The target is C-type lectin domain family 4 member A.

Target sequence: MEAHLVVINSKEEQDFITQNMDTNVAYYVGLSDPEGQGHWQWVDQTPYNQSATFWHPGEPSYGGEHCVILNYRRQHTQWGWNNNICNLPQRLVCEMMKIYL

Starting minibinder: LPLGAAGNPLNAEEVDALSRHLAEIARRRGRPLADAELERLVDRFFEKNPQYDSPEARAGSLAAVRQRYDELRRAQ

In silico complex, binder last:
């Protein structure tokens, strides 16, 4: 069975996903910029909508970090996205796991 | 188990991945990273990835990353 990393289209969706996640763990989500040009793409080809993004303040940061993690920042007391190195061992949130969360 | 559990230095694969990223930054800038720049970028990595972070992880990982970065830079 094929699954893909989670696609997040709304604040309500992000809140649902994160309500049971460990604040000390980072999770890859299905957003990336594979060519390093600031052209963010969802894994399922959902159009990237700047009005429905949940980046941490100051993110995305400069290039070289083409994948996206969802993590908790205590300074802002909230979950958000930051761009990150793609080949690190991080947990994954897959679309199927969203149903069971 | 969560990957990169707190208190553990980065493993060899993680060190290699971060070191290659830093070498790529140096390559794009056209100059090697100064020691302080490398340390700051490693500190920034832990700030963005608190799941890896502890004093032991930072100290052990910085040494390994610096060594691997130097190896990669010399190979270029």
């Amino acid at each position: 069975m094929e699954a893909h990393l989670v696609v997040i289209n709304s604040k309500e969706e992000q809140d649902f996903i994160t309500q049971n996640m460990d604040t000390n763990v980072a999770y890859y989500v299905g957003l990336s910029d594979p060519e390093g040009q600031g052209h963010w793409q969802w894994v399922d080809q959902t159009p990237y909508n700047q009005s429905a993004t949940f980046w941490h303040p100051g993110e995305p940061s400069y290039g070289g970090e083409h994948c996206v993690i969802l993590n908790y920042r205590r300074q802002h007391t909230q979950w958000g996205w930051n761009n990150n190195i793609c080949n690190l061992p991080q947990r994954l949130v897959c679309e199927m796991m969203k149903i069971y969360l | 188990l969560p990957l990169g559990a707190a208190g553990n230095p980065l493993n060899a694969e993680e060190v290699d991945a971060l070191s290659r990223h830093l070498a790529e930054i140096a390559r794009r800038r056209g100059r090697p990273l100064a020691d302080a720049e490398l340390e700051r970028l490693v500190d920034r990595f832990f700030e963005k990835n608190p799941q890896y972070d502890s004093p032991e992880a930072r100290a052990g990982s910085l040494a390994a990353v610096r060594q691997r970065y130097d190896e990669l830079r010399r190979a270029q």

Nothing here is measured in a lab: the structures and the effects on binding are all computational predictions.

## Variant 1: F45W

The replacement F45W enlarges an aromatic side chain in the binder's second helix, and the variant ranks about the same as the start. Neither has a reliable predicted position on the target, so there are no contacts to compare. The starting design remains the template, the best design so far on which each new variant is built.

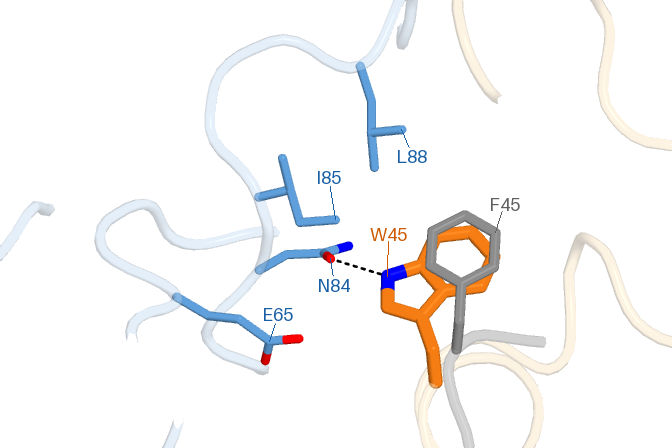
F45W near target E65, N84, I85 and L88, with the old side chain in gray, the new one in orange and target residues in blue. Each close-up shows one of several predicted models, with close polar atoms joined by dashes; the text goes by what most predictions agree on, which may be fewer bonds.

## Variant 2: E14D, Q51F, Y52G

Combining E14D in the first helix with Q51F and Y52G in a loop is expected to hurt. An acidic side chain shortens, while the loop gains one ring and loses another. The binding pose is still uncertain, leaving the decline unexplained.

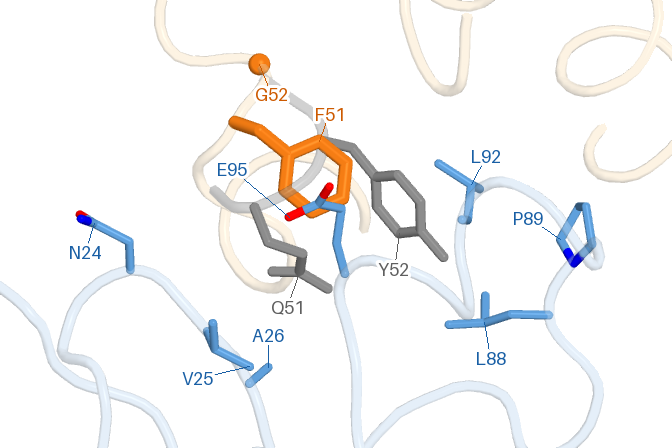
Q51F and Y52G with target residues including N24, V25, L88 and P89.

## Variant 3: K48L

With K48L, the design ranks worse. Leucine removes a positive charge and a hydrogen bond donor from the second helix, but without a trustworthy pose, neither loss can be tied to a partner on the target.

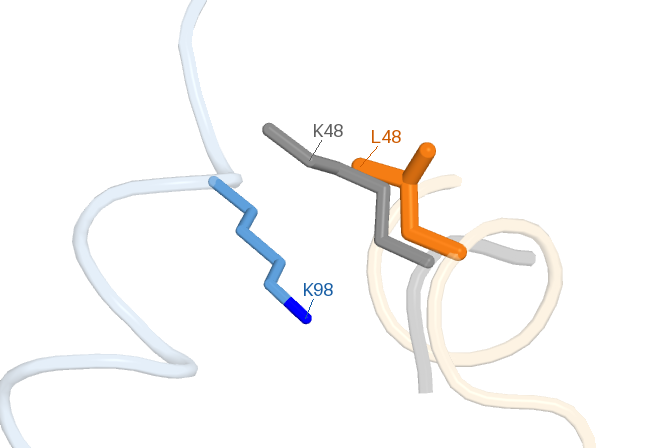
K48L and target K98, with the old binder overlaid on the new pose.

## Variant 4: E14A, A17Y, K48Y

E14A, A17Y and K48Y together weaken the modelled interaction. Two charges disappear and the first and second helices each gain a tyrosine, yet the binder finds no well-defined place to sit.

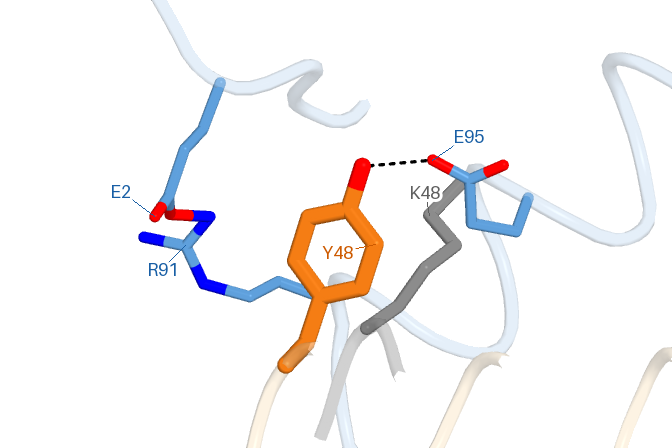
K48Y with target E2, R91 and E95, the old binder overlaid on the new pose.

## Variant 5: R44N, F45M

The neighbouring replacements R44N and F45M rank worse than the template. The second helix trades a long, charged side chain for a short amide, and a rigid ring for a flexible chain. No dependable contacts explain the result, and the starting design stays in place.

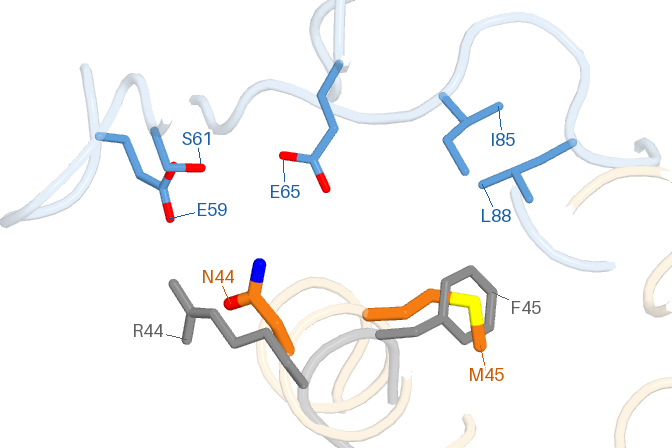
R44N and F45M with target E59, S61, E65, I85 and L88.

## Variant 6: E14S, A17V

E14S and A17V, about a turn apart on the first helix, strengthen the modelled interaction. The binder now has a well-defined pose, with its S14 against target P89 and its V17 against target N87 and L88.

Leucine and proline offer a nonpolar surface, which plausibly suits a compact valine and a small, uncharged neighbour. The two replacements arrive together, so their contributions cannot be separated. Both enter the template.

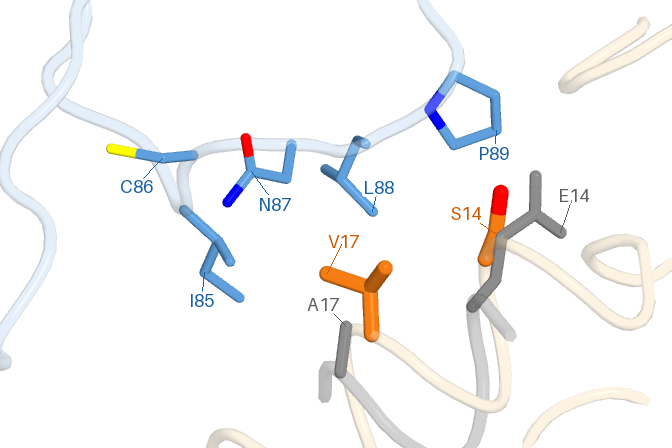
A17V and E14S beside the target stretch from I85 to P89.

## Variant 7: L3R, R44S

Introducing L3R and R44S makes the design rank worse. In the template, binder R44 forms a salt bridge with target E65 and hydrogen bonds to target S61 and the backbone of Y62. Serine is short and uncharged, and only grazes Y62.

In the binder's opening loop, L3 rests on target P89, whereas arginine finds no lasting partner. Binder Q51 also loses contact with target V25. The loss of R44's polar network is a likely cause, though L3R may contribute.

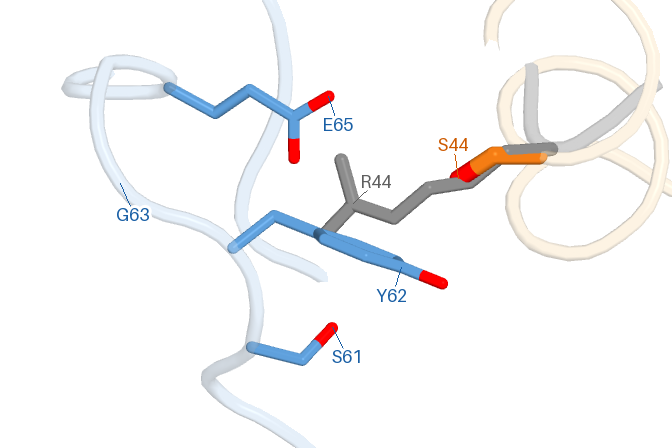
R44S with target S61, Y62, G63 and E65.

## Variant 8: H21F, K48S

The pair H21F and K48S ranks far worse, and the binder can no longer be placed reliably. In the template's first helix, H21 lies against target G64 and I85 and hydrogen bonds to the backbone of G63. Binder K48 forms salt bridges with target E59 and E65 and hydrogen bonds with S61 and N83.

Lysine's long reach and positive charge suit that acidic, polar patch, and serine offers neither. This could explain the drop, but the variant alone cannot divide the blame.

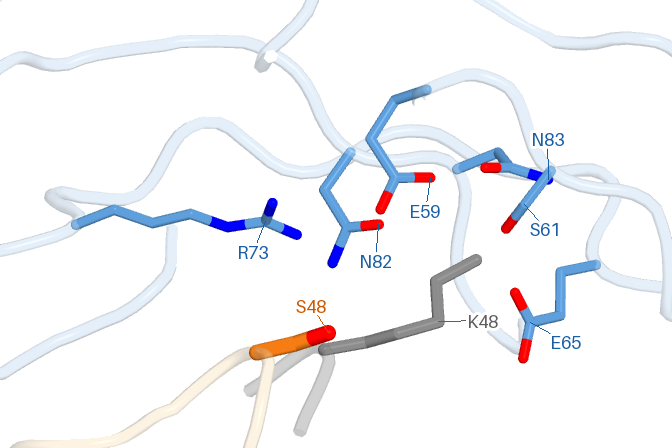
K48S overlaid on the earlier pose, with target residues including E59, S61, E65 and N83.

## Variant 9: P50Y

On its own, P50Y is expected to hurt. Binder P50 sits in the loop after the second helix and only brushes target N71 and R73, yet with tyrosine the whole pose becomes uncertain. Such faint contacts explain little. Proline may hold the loop in a useful shape, or tyrosine may be too bulky there.

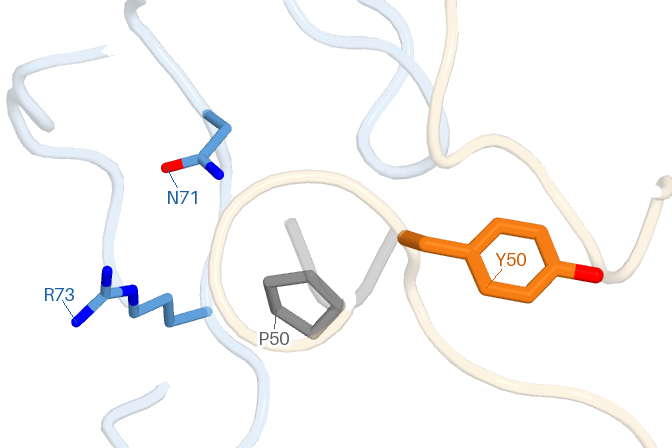
P50Y overlaid on the earlier pose, near target N71 and R73.

## Variant 10: S14E, V17S

The modelled interaction gets weaker with S14E and V17S. The restored binder E14 keeps contact with target P89, reaches L92 and forms a salt bridge with R91. But where binder V17 sat against target N87 and L88, serine only skims N87 and P89. Farther away, binder Q51 leaves target V25, and binder Y52 loses its hydrogen bond to target Q90.

The new salt bridge apparently does not make up for these losses. The template keeps S14 and V17.

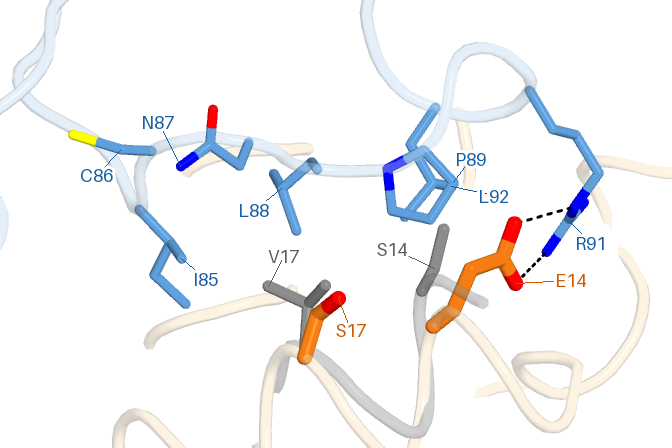
V17S and S14E with target residues including N87, L88, P89 and R91.

## Variant 11: H21F

Tried alone, H21F ranks better. Phenylalanine gives up histidine's hydrogen bond to the backbone of target G63, keeps the contacts with G64 and I85, and adds one with E65. The gain comes even though binder K48 loses its salt bridge to target E65.

A nonpolar ring seems to suit this glycine and isoleucine surface better than a polar one. The result also points to K48S as the likely problem in variant 8. F21 joins the template.

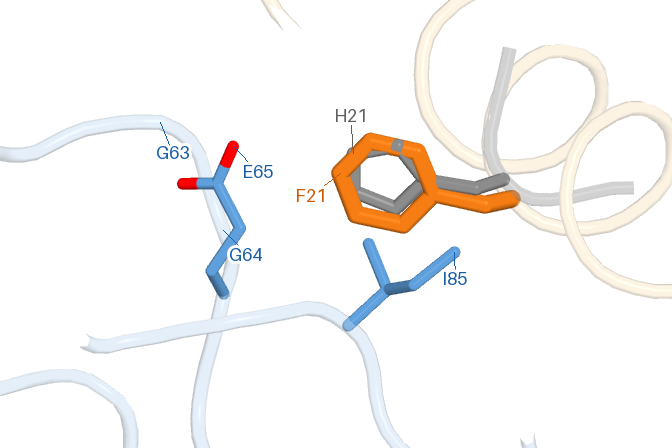
H21F with target G63, G64, E65 and I85.

## Variant 12: L3M, F45W, Q51M

Together, L3M, F45W and Q51M are expected to help. Their own contacts do not show why. Binder position 3 has no stable partner before or after. F45 rested on target I85 and L88, while tryptophan only grazes L88 and Q90. M51 keeps glutamine's contact with target N24, but loses V25 and the hydrogen bond to N71.

The benefit may instead come from a shift in pose. Binder L18 now meets target L88, and binder F21 and R40 both meet target Y62. In exchange, F21 leaves target E65, binder R44 loses its hydrogen bond to the Y62 backbone, and binder K48 loses its salt bridge with target E59. All three replacements carry forward.

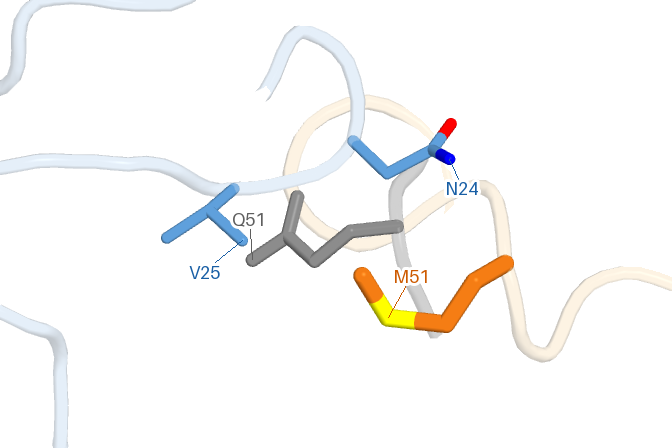
Q51M with target N24 and V25, the old binder overlaid on the new pose.

## Variant 13: E13I, F21Y, R40Q

With E13I, F21Y and R40Q, the modelled interaction gets much weaker and the pose becomes unreliable. All three alter binder residues that touch the target: E13 at P89, F21 at Y62, G64 and I85, and R40 at Y62. Tyrosine's extra hydroxyl may be hard to accommodate where phenylalanine fits, but either of the other replacements could be responsible.

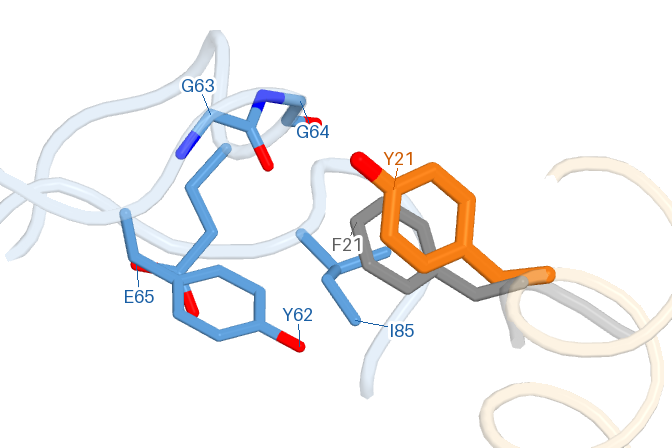
F21Y overlaid on the earlier pose, with target Y62 to E65 and I85.

## Variant 14: F21E, E47D, N49Q

The variant carrying F21E, E47D and N49Q ranks far worse. Glutamate at binder position 21 keeps target I85 but loses Y62 and G64. In the second helix, E47 had a salt bridge with target R73 and a hydrogen bond to N82, and aspartate holds neither. Binder loop position 49 makes only glancing contacts either way.

Binder R40 also leaves target Y62, while binder K48 trades packing against target N84 for a backbone hydrogen bond to N71. Putting a charge in place of F21's ring is a plausible cause, though it is not tested alone.

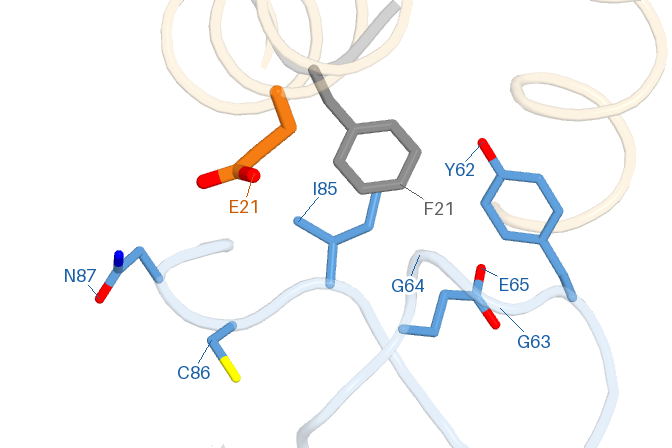
F21E with target residues including Y62, G64, E65 and I85.

## Variant 15: V17R

The single replacement V17R is expected to hurt badly. Arginine retains valine's contacts with target N87 and L88 and even adds a hydrogen bond to the N87 backbone. However, binder E13 comes away from target P89, and binder E47 loses its salt bridge with target R73. Fitting a long, charged side chain here may disturb the rest of the interface. V17 stays.

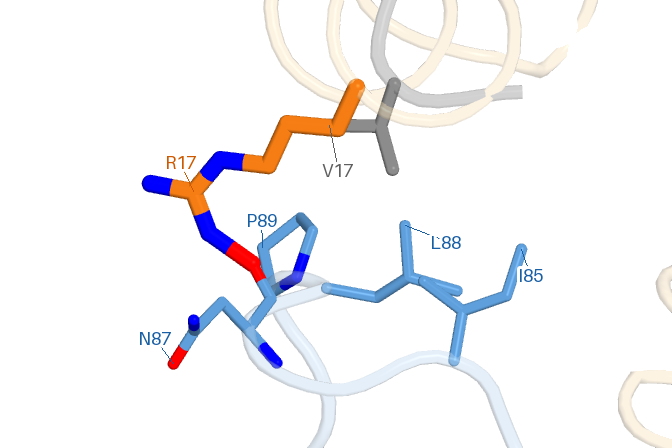
V17R with target I85, N87, L88 and P89.

## Variant 16: E47D

By itself, E47D strengthens the modelled interaction. The local contacts would suggest otherwise: the shorter side chain gives up the salt bridge with target R73 and the hydrogen bond to N82, and just brushes N71. Elsewhere, binder N49 gains a hydrogen bond to target Q90, while binder K48 loses its packing against target N84.

Perhaps aspartate lets the end of the helix and the following loop settle more favorably. D47 enters the template, and the drop in variant 14 now looks more likely to involve F21E or N49Q.

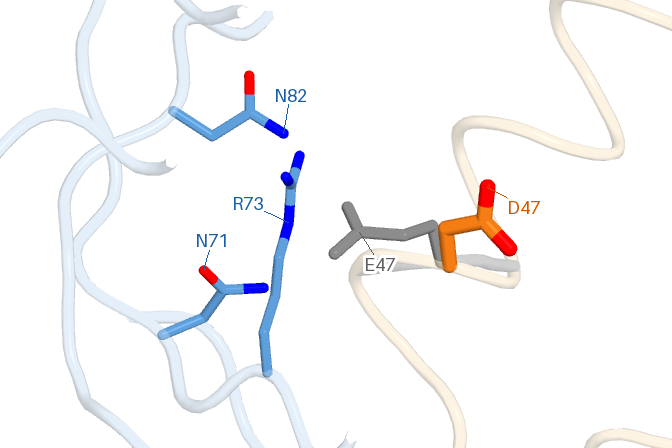
E47D with target N71, R73 and N82.

## Variant 17: S14Q, W45F

Pairing S14Q with W45F gives a design that ranks far worse and has no dependable pose. In the template, binder S14 lightly touches target L88 and P89, and binder W45 now rests against L88. Glutamine may crowd the first helix, or the shifted pose may need the larger ring. Earlier templates were well placed with F45, so any need for tryptophan would depend on its surroundings.

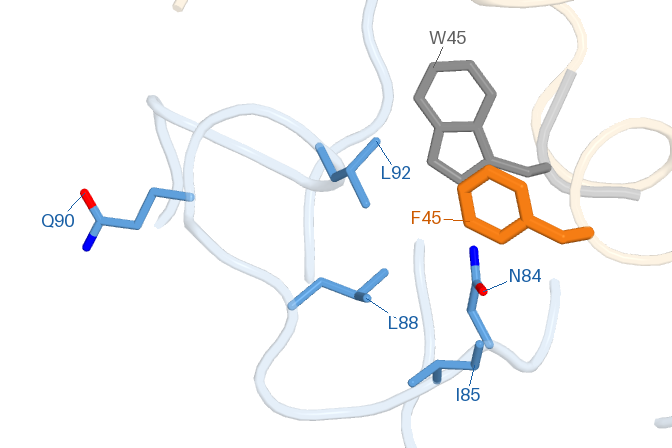
W45F with target N84, I85, L88, Q90 and L92.

## Variant 18: F21N, R40K, K48R

F21N, R40K and K48R greatly weaken the modelled interaction. Binder N21 touches target G64 and I85 and hydrogen bonds to the G63 backbone, as histidine did, but neither it nor binder K40 holds target Y62. Binder R48 preserves lysine's hydrogen bonds to target N83 and N84, as well as the salt bridge with E65, which is present again in this template.

Binder D47 gains polar contacts with target N71, R73 and N82, while binder E13, W45 and N49 lose their contacts with target P89, L88 and Q90, respectively. The added polar bonds seem a poor trade for the lost packing, although no one replacement can be singled out. The template is unchanged.

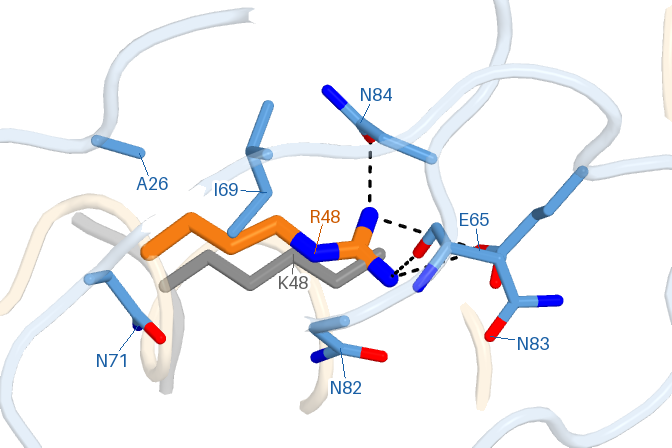
K48R with target residues including A26, E65, I69, N83 and N84.

## What this target wants

The best design is variant 16, which ranks far better than the start and has a confidently predicted interface. It carries L3M, E14S, A17V, H21F, F45W, E47D and Q51M.

Final sequence: LPMGAAGNPLNAESVDVLSRFLAEIARRRGRPLADAELERLVDRWFDKNPMYDSPEARAGSLAAVRQRYDELRRAQ

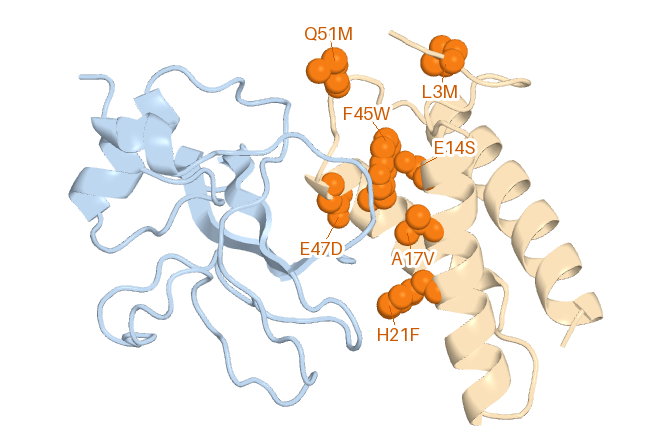
The whole final complex, with the target in pale blue, the binder in pale orange and side chains that differ from the start as orange spheres.

The predictions favor nonpolar packing from the binder's first helix: a compact V17 against target N87 and L88, L18 against target L88, and F21's ring across target Y62, G64 and I85. Binder E13 covers target P89, with a small serine beside it at position 14. From the second helix, R40 and L41 add packing on target Y62, and W45 on target L88.

The target's polar patch appears to want long, positively charged side chains. Binder R44 pairs with target E59 and E65, binder K48 pairs with E65, and between them they hydrogen bond to target S61, N82, N83 and N84. Nearby, the predictions prefer aspartate to glutamate at binder position 47, followed by a loop in which N49 hydrogen bonds to target Q90 while P50 and M51 rest on target N24.

The predictions argue most directly against arginine at binder position 17 and tyrosine at 50. Combined replacements also caution against shortening R44 or K48, or making position 21 more polar. An extra salt bridge or hydrogen bond is no assurance of stronger predicted binding here, especially when packing around target Y62, L88 or P89 is lost along the way.